# Editing a minibinder against bacterial cytidine deaminase

The target is a bacterial cytidine deaminase.

Target sequence: MEKRARHQLDDEAVAMLDAARVAADFAYAPFSGFSVGAAARTSTGELLTGCNVENSSYGLTICAERVAVFRAIAMGARSIAAIAIFTRTSEPSTPCGACRQVLAEFAGDDLPVYLGCDTDEVLVTTLGALLPRAFRLGHEA

Starting binder: RKYDFNKKFMNFFFSKGGKSFMLEVYKKKDDDGNIIYTLMVLRPKKRPITETAKNEDEAEKLIDKYIEFAKKYV

This is the structural model for those sequences.
């Protein structure tokens, strides 16, 4: 993972992080107070956002990146070309293992992942770095 | 055209001073098969505003209206 300042990113990455930042303000996180937003770009250029939705039964909580990806799929996409995740914290957070596996269903190891927070610090990585040798059942797309 | 109405979906994001605003624009067909545009104006903890435009001219005016609204809101 590479630490970068926001001004070192290209315009598209900044736009994705800004969309994720806006989405975080819609979060339903009454139990943790941990607000997360995500923006997923499809292979045809659409940018779909999501926010985390907590549940009293924590196993039913849905993370922001899954919400964004599932919205993209519901709109007809079958792959994700990039993802940004924004957390309302003092340093960026990485996605949980379940969310990494969900991303692996719809993207390859080279998927760009941008992780932002309330500071200018951004972590830049790929899905392959976050989830080496991901489990995949293989199928024709 | 100022906006790419060939897309099925467009969105716009605004934030400043702890306030956030999202505008989503969906290209749809009505019951008669005519192309229409639905705008969703979203603000945290506020009831969504929904607008319908019957053509690109109306949609462009509504998008411009809500972009200006967003700039004043945030």
């Amino acid at each position: 993972m590479e630490k970068r300042a926001r001004h070192q990113l290209d315009d598209e990455a900044v736009a994705m992080l800004d969309a994720a930042r806006v989405a975080a303000d819609f979060a339903y996180a009454p139990f943790s107070g941990f607000s997360v937003g995500a923006a997923a770009r499809t292979s045809t250029g659409e940018l779909l956002t999501g926010c985390n939705v907590e549940n009293s039964s924590y196993g039913l909580t849905i993370c922001a990146e899954r919400v964004a990806v599932f919205r993209a799929i519901a709109m007809g996409a079958r792959s994700i070309a990039a993802i940004a995740i924004f957390t309302r914290t003092s340093e960026p957070s990485t996605p949980c293992g379940a969310c990494r596996q969900v991303l692996a269903e719809f993207a390859g190891d080279d998927l760009p992942v941008y992780l932002g927070c309330d500071t200018d610090e951004v972590l830049v990585t790929t899905l392959g770095a976050l989830l080496p040798r991901a489990f995949r059942l293989g199928h024709e797309a | 055209r100022k906006y790419d109405f060939n897309k099925k979906f467009m969105n716009f994001f605004f934030s400043k001073g702890g306030k956030s605003f999202m505008l989503e624009v969906y290209k749809k067909k009505d019951d008669d098969g005519n192309i229409i545009y639905t705008l969703m104006v979203l603000r945290p903890k506020k009831r969504p505003i929904t607008e319908t435009a019957k053509n690109e001219d109306e949609a462009e005016k509504l998008i411009d209206k809500y972009i200006e609204f967003a700039k004043k809101y945030v």

Every structure and binding effect described here is computed, not measured.

## The binder's sheet and the target's helices

Trial 1. Which way does affinity move with the binder edits S15D, M22Y and E24N?

Prediction: sharply downward. In the starting design, our first incumbent, S15 hydrogen-bonds to target R21, M22 rests on target V22 and F26, and E24 forms a salt bridge with target R71. The variant cannot be placed reliably, though losing E24's charge is one plausible cause.

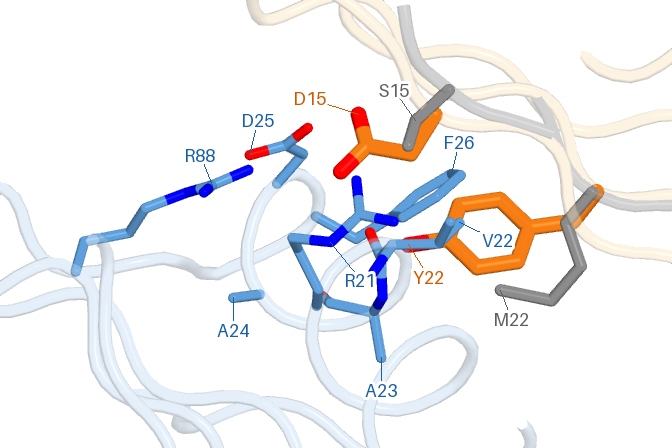
M22Y and S15D laid onto the incumbent's pose near target R21, V22 and F26, with old side chains gray, new ones orange and target residues blue. Each close-up shows one of several predicted models, with close polar atoms joined by dashes; the description keeps to bonds found in a majority of the models.

Trial 2. How does a variant with S20G, L42K and P44K fare against the incumbent?

Prediction: far worse, with no dependable binding mode. Glycine removes the hydroxyl that binder S20 offers target D25. Lysines replace binder L42 and P44, whose nonpolar surfaces probably suit target F26 better.

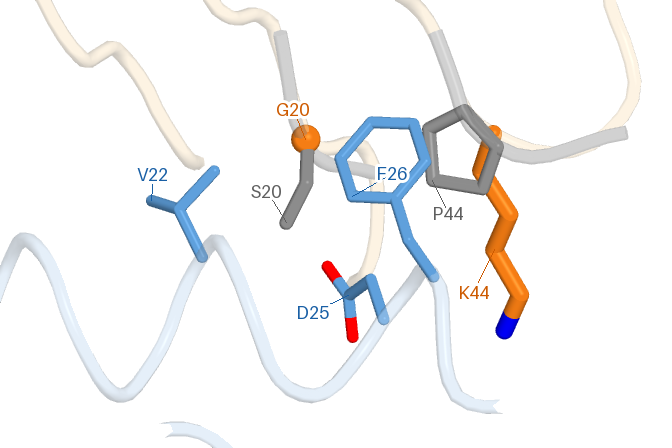
S20G and P44K beside target V22, D25 and F26.

Trial 3. Is the binder improved by N11Q, F13L and L42N?

Prediction: it appears not; binding worsens greatly. On the first strand, N11 hydrogen-bonds to target L47's backbone and F13 covers target A19, V22 and T49. The variant's placement is uncertain, but polar asparagine seems a poor substitute for leucine against target F26.

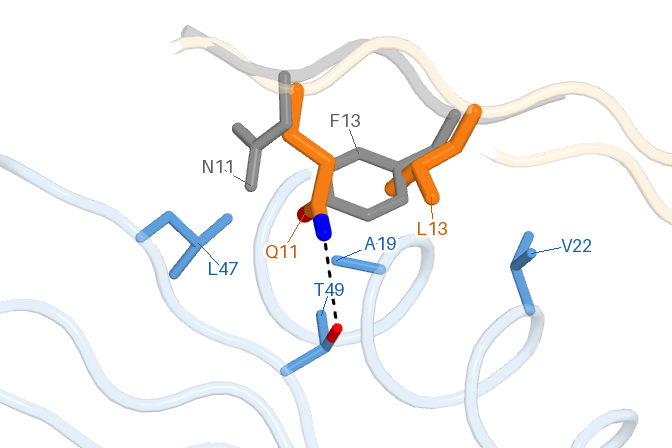
F13L and N11Q near target A19, V22, L47 and T49.

Trial 4. Would a variant with N11Q, F21Y and E24D outcompete the incumbent?

Prediction: no, it would plausibly lose badly. Binder F21 only grazes target V22. Aspartate keeps E24's charge but may be too short to reach target R71, which the unreliable model cannot confirm.

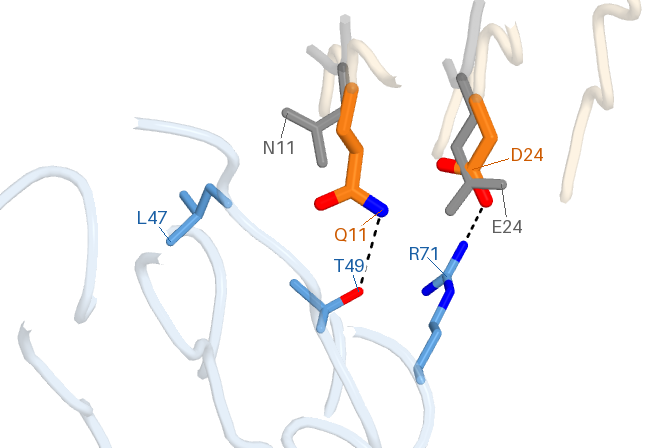
N11Q and E24D near target L47, T49 and R71.

Trial 5. Do F9K, Y26W and R43K help or harm binding?

Prediction: they harm it. Binder F9 lies against target L48 and M75. Lysine gains a hydrogen bond to target L47's backbone, but leaves M75 and brings positive charge near target R71. Binder W26 keeps its predecessor's contact with M75 but loses the hydrogen bond to R71. Binder position 43 stays peripheral.

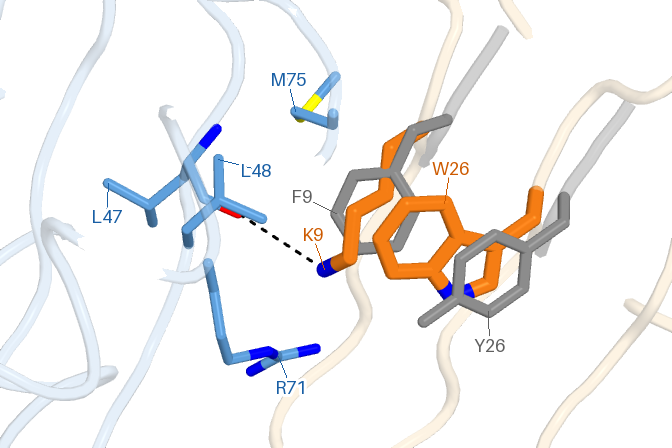
F9K and Y26W beside target L47, L48, R71 and M75.

Trial 6. Where does affinity go with F9W, F13Y and S15D?

Prediction: downward. Binder W9 spreads onto target T42, E46 and L47, Y13 keeps phenylalanine's contacts, and D15 forms a salt bridge with target R21. Binder S20 slips off target V22, but these mostly richer contacts do not explain the decline.

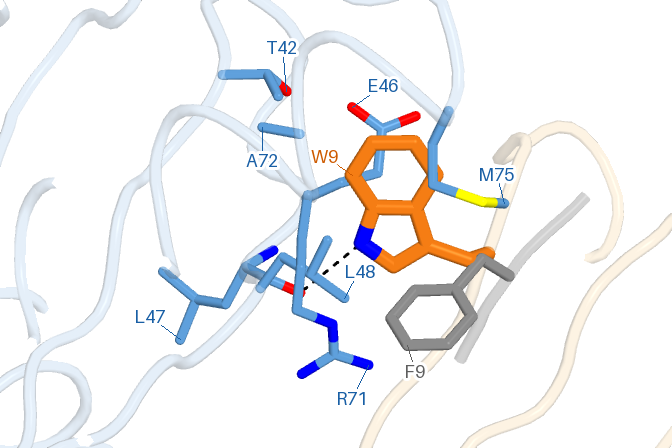
F9W near target E46, L47, L48 and M75.

Trial 7. How does the binder compare with the incumbent after F14Y and S20F?

Prediction: it fares much worse, and no convincing complex emerges. Binder F14 is marginal to the interface, whereas S20 sits against target V22 and D25. Phenylalanine cannot supply serine's hydrogen bond to D25 and may crowd the site.

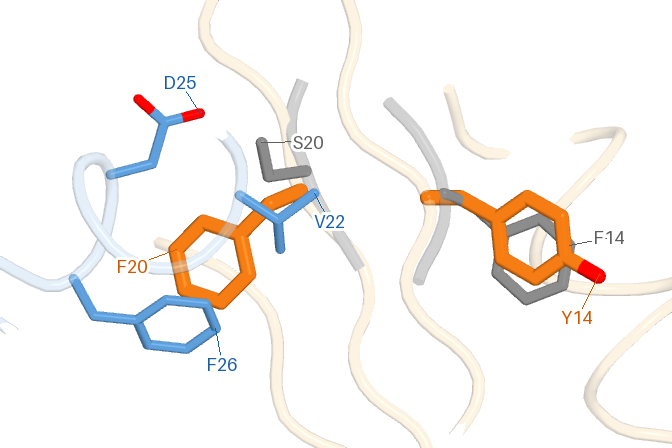
S20F and F14Y laid onto the incumbent's pose near target V22, D25 and F26.

Trial 8. Do F13Y, F14H and L42F improve the binder?

Prediction: apparently not; binding is much weaker. Binder Y13 trades target T49 for D18 and a hydrogen bond to A15's backbone. Binder H14 remains marginal, and F42 still meets target F26. Nothing here clearly explains so large a loss.

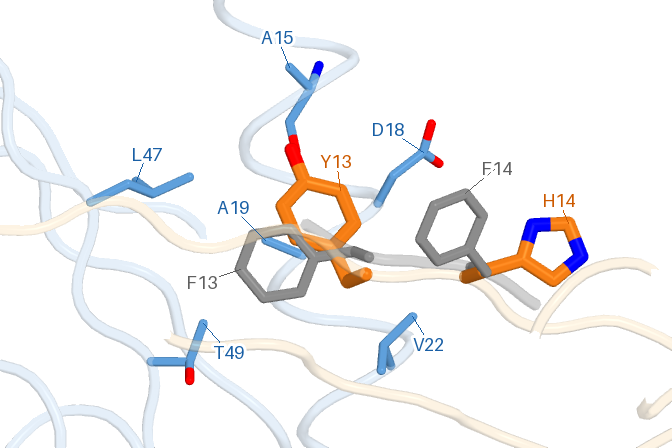
F13Y and F14H near target A15, D18, A19 and V22.

Trial 9. Would N11D, F13M and E24G let the binder outcompete the incumbent?

Prediction: no, it would plausibly fall far behind. The model finds no trustworthy arrangement. Glycine cannot pair with target R71 and tends to destabilize strands, although either first-strand edit could also contribute.

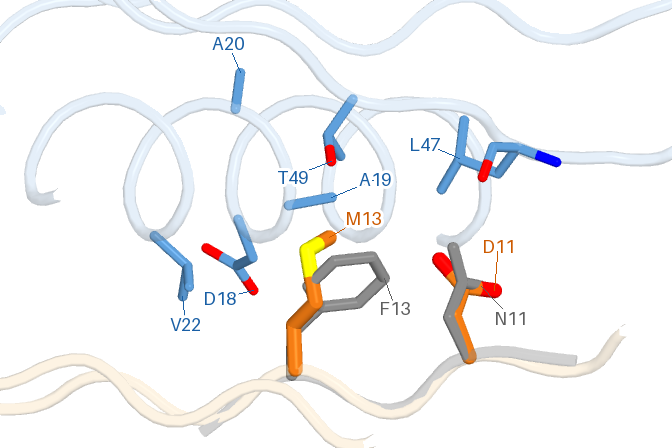
F13M and N11D laid onto the incumbent's pose near target A19, V22, L47 and T49.

## The first strand and the loop before it

Trial 10. Is binding helped or harmed by K7L, K8R and N11L?

Prediction: helped. Neither loop lysine holds a steady contact, but binder L7 now nestles against target G45 and E46. Binder R8 makes a salt bridge and a backbone hydrogen bond with E46, and hydrogen-bonds to target T44 and M75's backbone. Binder L11 swaps asparagine's hydrogen bond for nonpolar contact with target L47.

The newly anchored loop plausibly drives the gain, though no edit is tested alone. All three carry forward in the new incumbent.

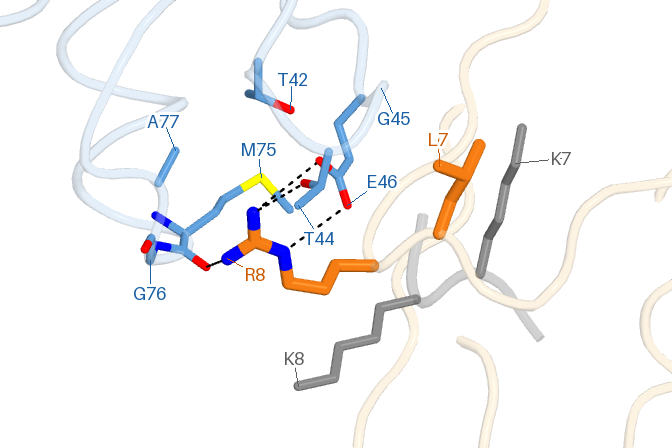
K8R and K7L beside target T44, G45, E46 and M75.

Trial 11. In which direction do F9V, F13V and K28E move affinity?

Prediction: upward. Binder V9 retains target E46, L48 and M75 while releasing L47, and V13 retains target D18, A19 and V22. Binder position 28 has no steady contact either way. Valine favors strands and may cover these patches adequately with less bulk. This variant becomes the incumbent.

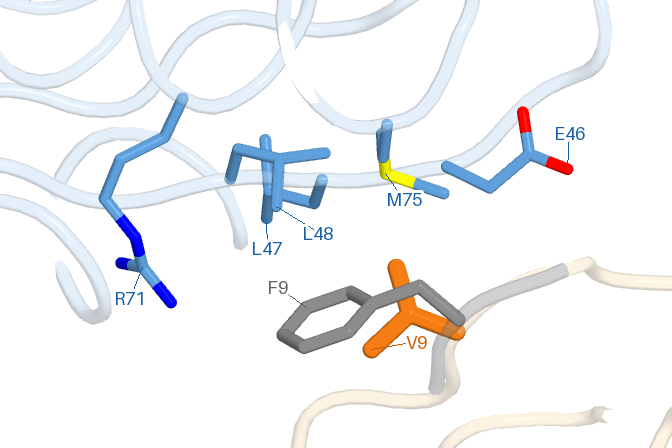
F9V beside target E46, L48 and M75.

Trial 12. How does the V9K and M22L variant fare against the incumbent?

Prediction: far worse. Binder K9 keeps valine's partners and hydrogen-bonds to target L47's backbone, but puts a charge by a greasy patch. On the second strand, L22 touches target V22 and F26 but loses methionine's reach to A23 and T49. Either edit could be responsible.

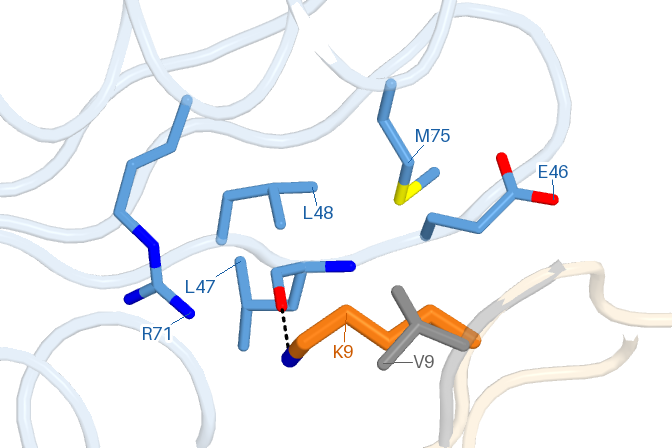
V9K near target E46, L47, L48 and M75.

## The binder's loops and neighboring strands

Trial 13. Is the binder improved by D4N and M40Q?

Prediction: it appears so. Neither position 4, in a loop, nor position 40, on the third strand, steadily touches the target before or after, so contacts cannot explain the gain. Both edits join the incumbent.

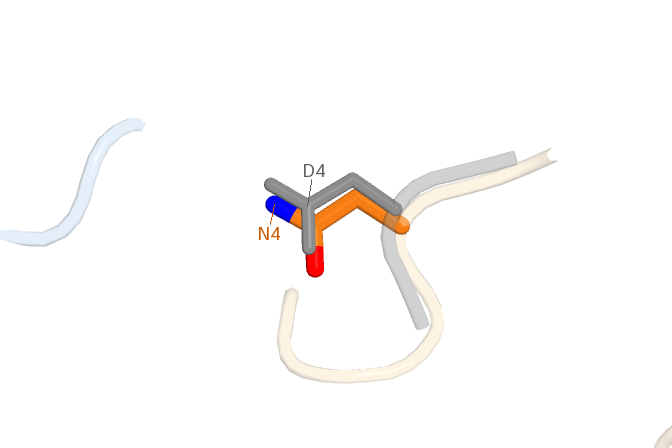
D4N, with no target residue close enough to draw.

Trial 14. Would a variant with R8I, L11H and L42T outcompete the incumbent?

Prediction: no, it would plausibly lose by a wide margin. Binder I8 keeps the backbone hydrogen bond to target E46 but forfeits the salt bridge and the hydrogen bonds to target T44 and M75. Binder H11 and T42 still touch target L47 and F26, respectively. Arginine's lost network is the likeliest cause.

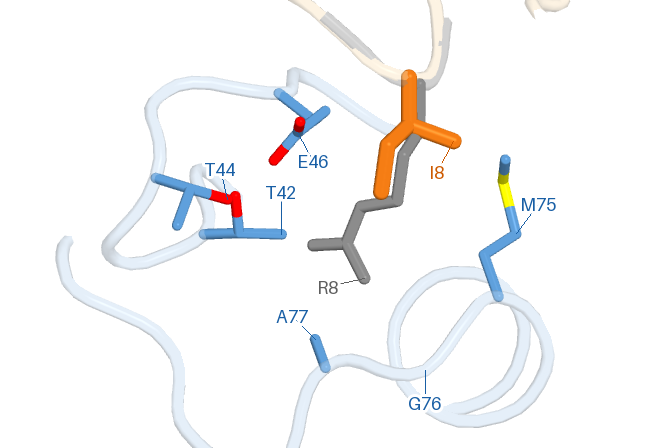
R8I near target T44, E46 and M75.

Trial 15. Do L7K, R8L and V9F help or harm binding?

Prediction: they harm it severely. Binder K7 and L8 now only brush the target, and F9 keeps target L48 and M75 but loses E46. The loop's hold around E46 largely disappears, which probably accounts for the drop.

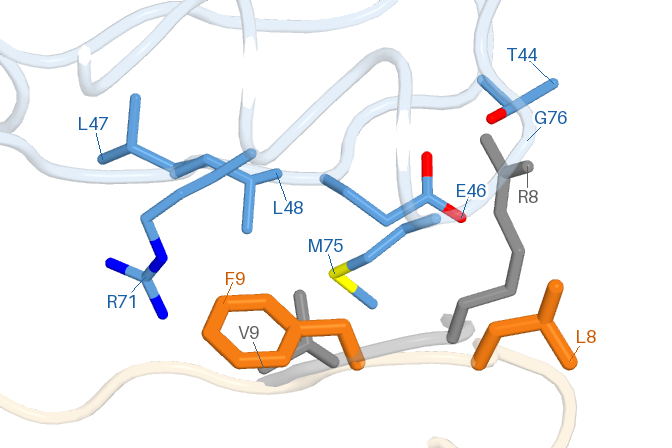
V9F and R8L near target T44, E46, L48 and M75.

Trial 16. Which way do F14K, F21W and M22F shift affinity?

Prediction: steeply downward, leaving the complex unresolved. Binder F14 and F21 merely skim the target, while M22 fits among target V22, A23, F26 and T49. A rigid ring may fit less well than flexible methionine, or the other edits may disturb the binder's sheet.

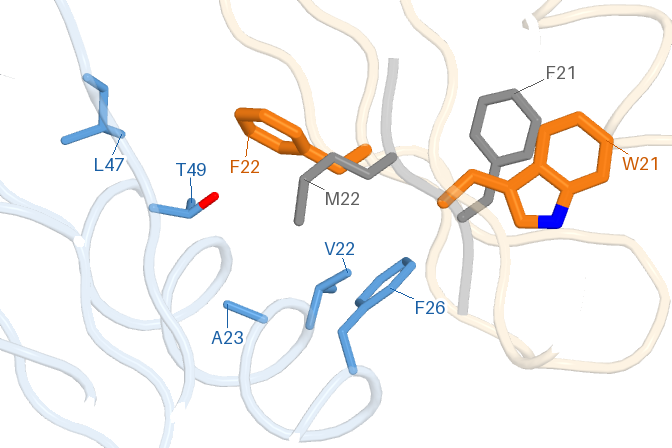
M22F and F21W laid onto the incumbent's pose near target V22, A23, F26 and T49.

Trial 17. How does the binder fare against the incumbent with L7G and S20A?

Prediction: much worse. Binder G7 gives up leucine's packing on target G45 and E46, and neighboring R8 loses its packing on E46. Binder A20 still touches target D25 but lacks the hydroxyl to bond with it. Both losses may matter.

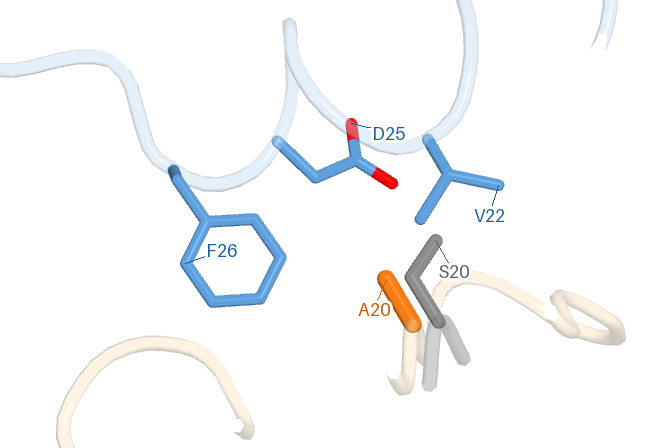
S20A beside target V22, D25 and F26.

## The whole interface

The best design comes from trial 13 and carries D4N, K7L, K8R, F9V, N11L, F13V, K28E and M40Q. Its interface is confidently modelled, and it is predicted to bind far better than the starting design.

Final binder: RKYNFNLRVMLFVFSKGGKSFMLEVYKEKDDDGNIIYTLQVLRPKKRPITETAKNEDEAEKLIDKYIEFAKKYV

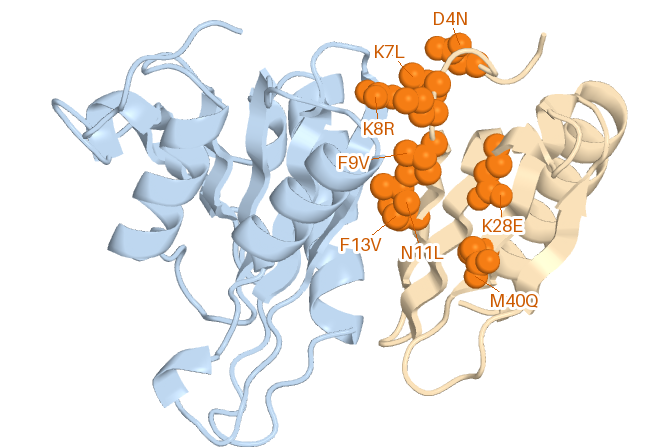
The final complex, with the target pale blue, the binder pale orange and side chains that differ from the start as orange spheres.

Because edits come in groups, preferences at single positions are inferences. The predictions favor an anchored binder loop, with leucine at 7 against target G45 and E46, and arginine at 8 linking target T44, E46 and M75.

They also favor moderately sized nonpolar side chains across the binder's face: V9 on target L48 and M75, L11 on target L47, V13 on target A19 and V22, and M22, L42 and P44 around target F26. Polar partners complete the site, with binder S15 meeting target R21, S20 meeting target D25, and E24 and Y26 meeting target R71.

The predictions argue against lysine at binder position 9, trimming the side chains at 7 or 8, and replacing S20, M22 or E24. Extra bulk and extra contacts alone do not reliably improve predicted binding.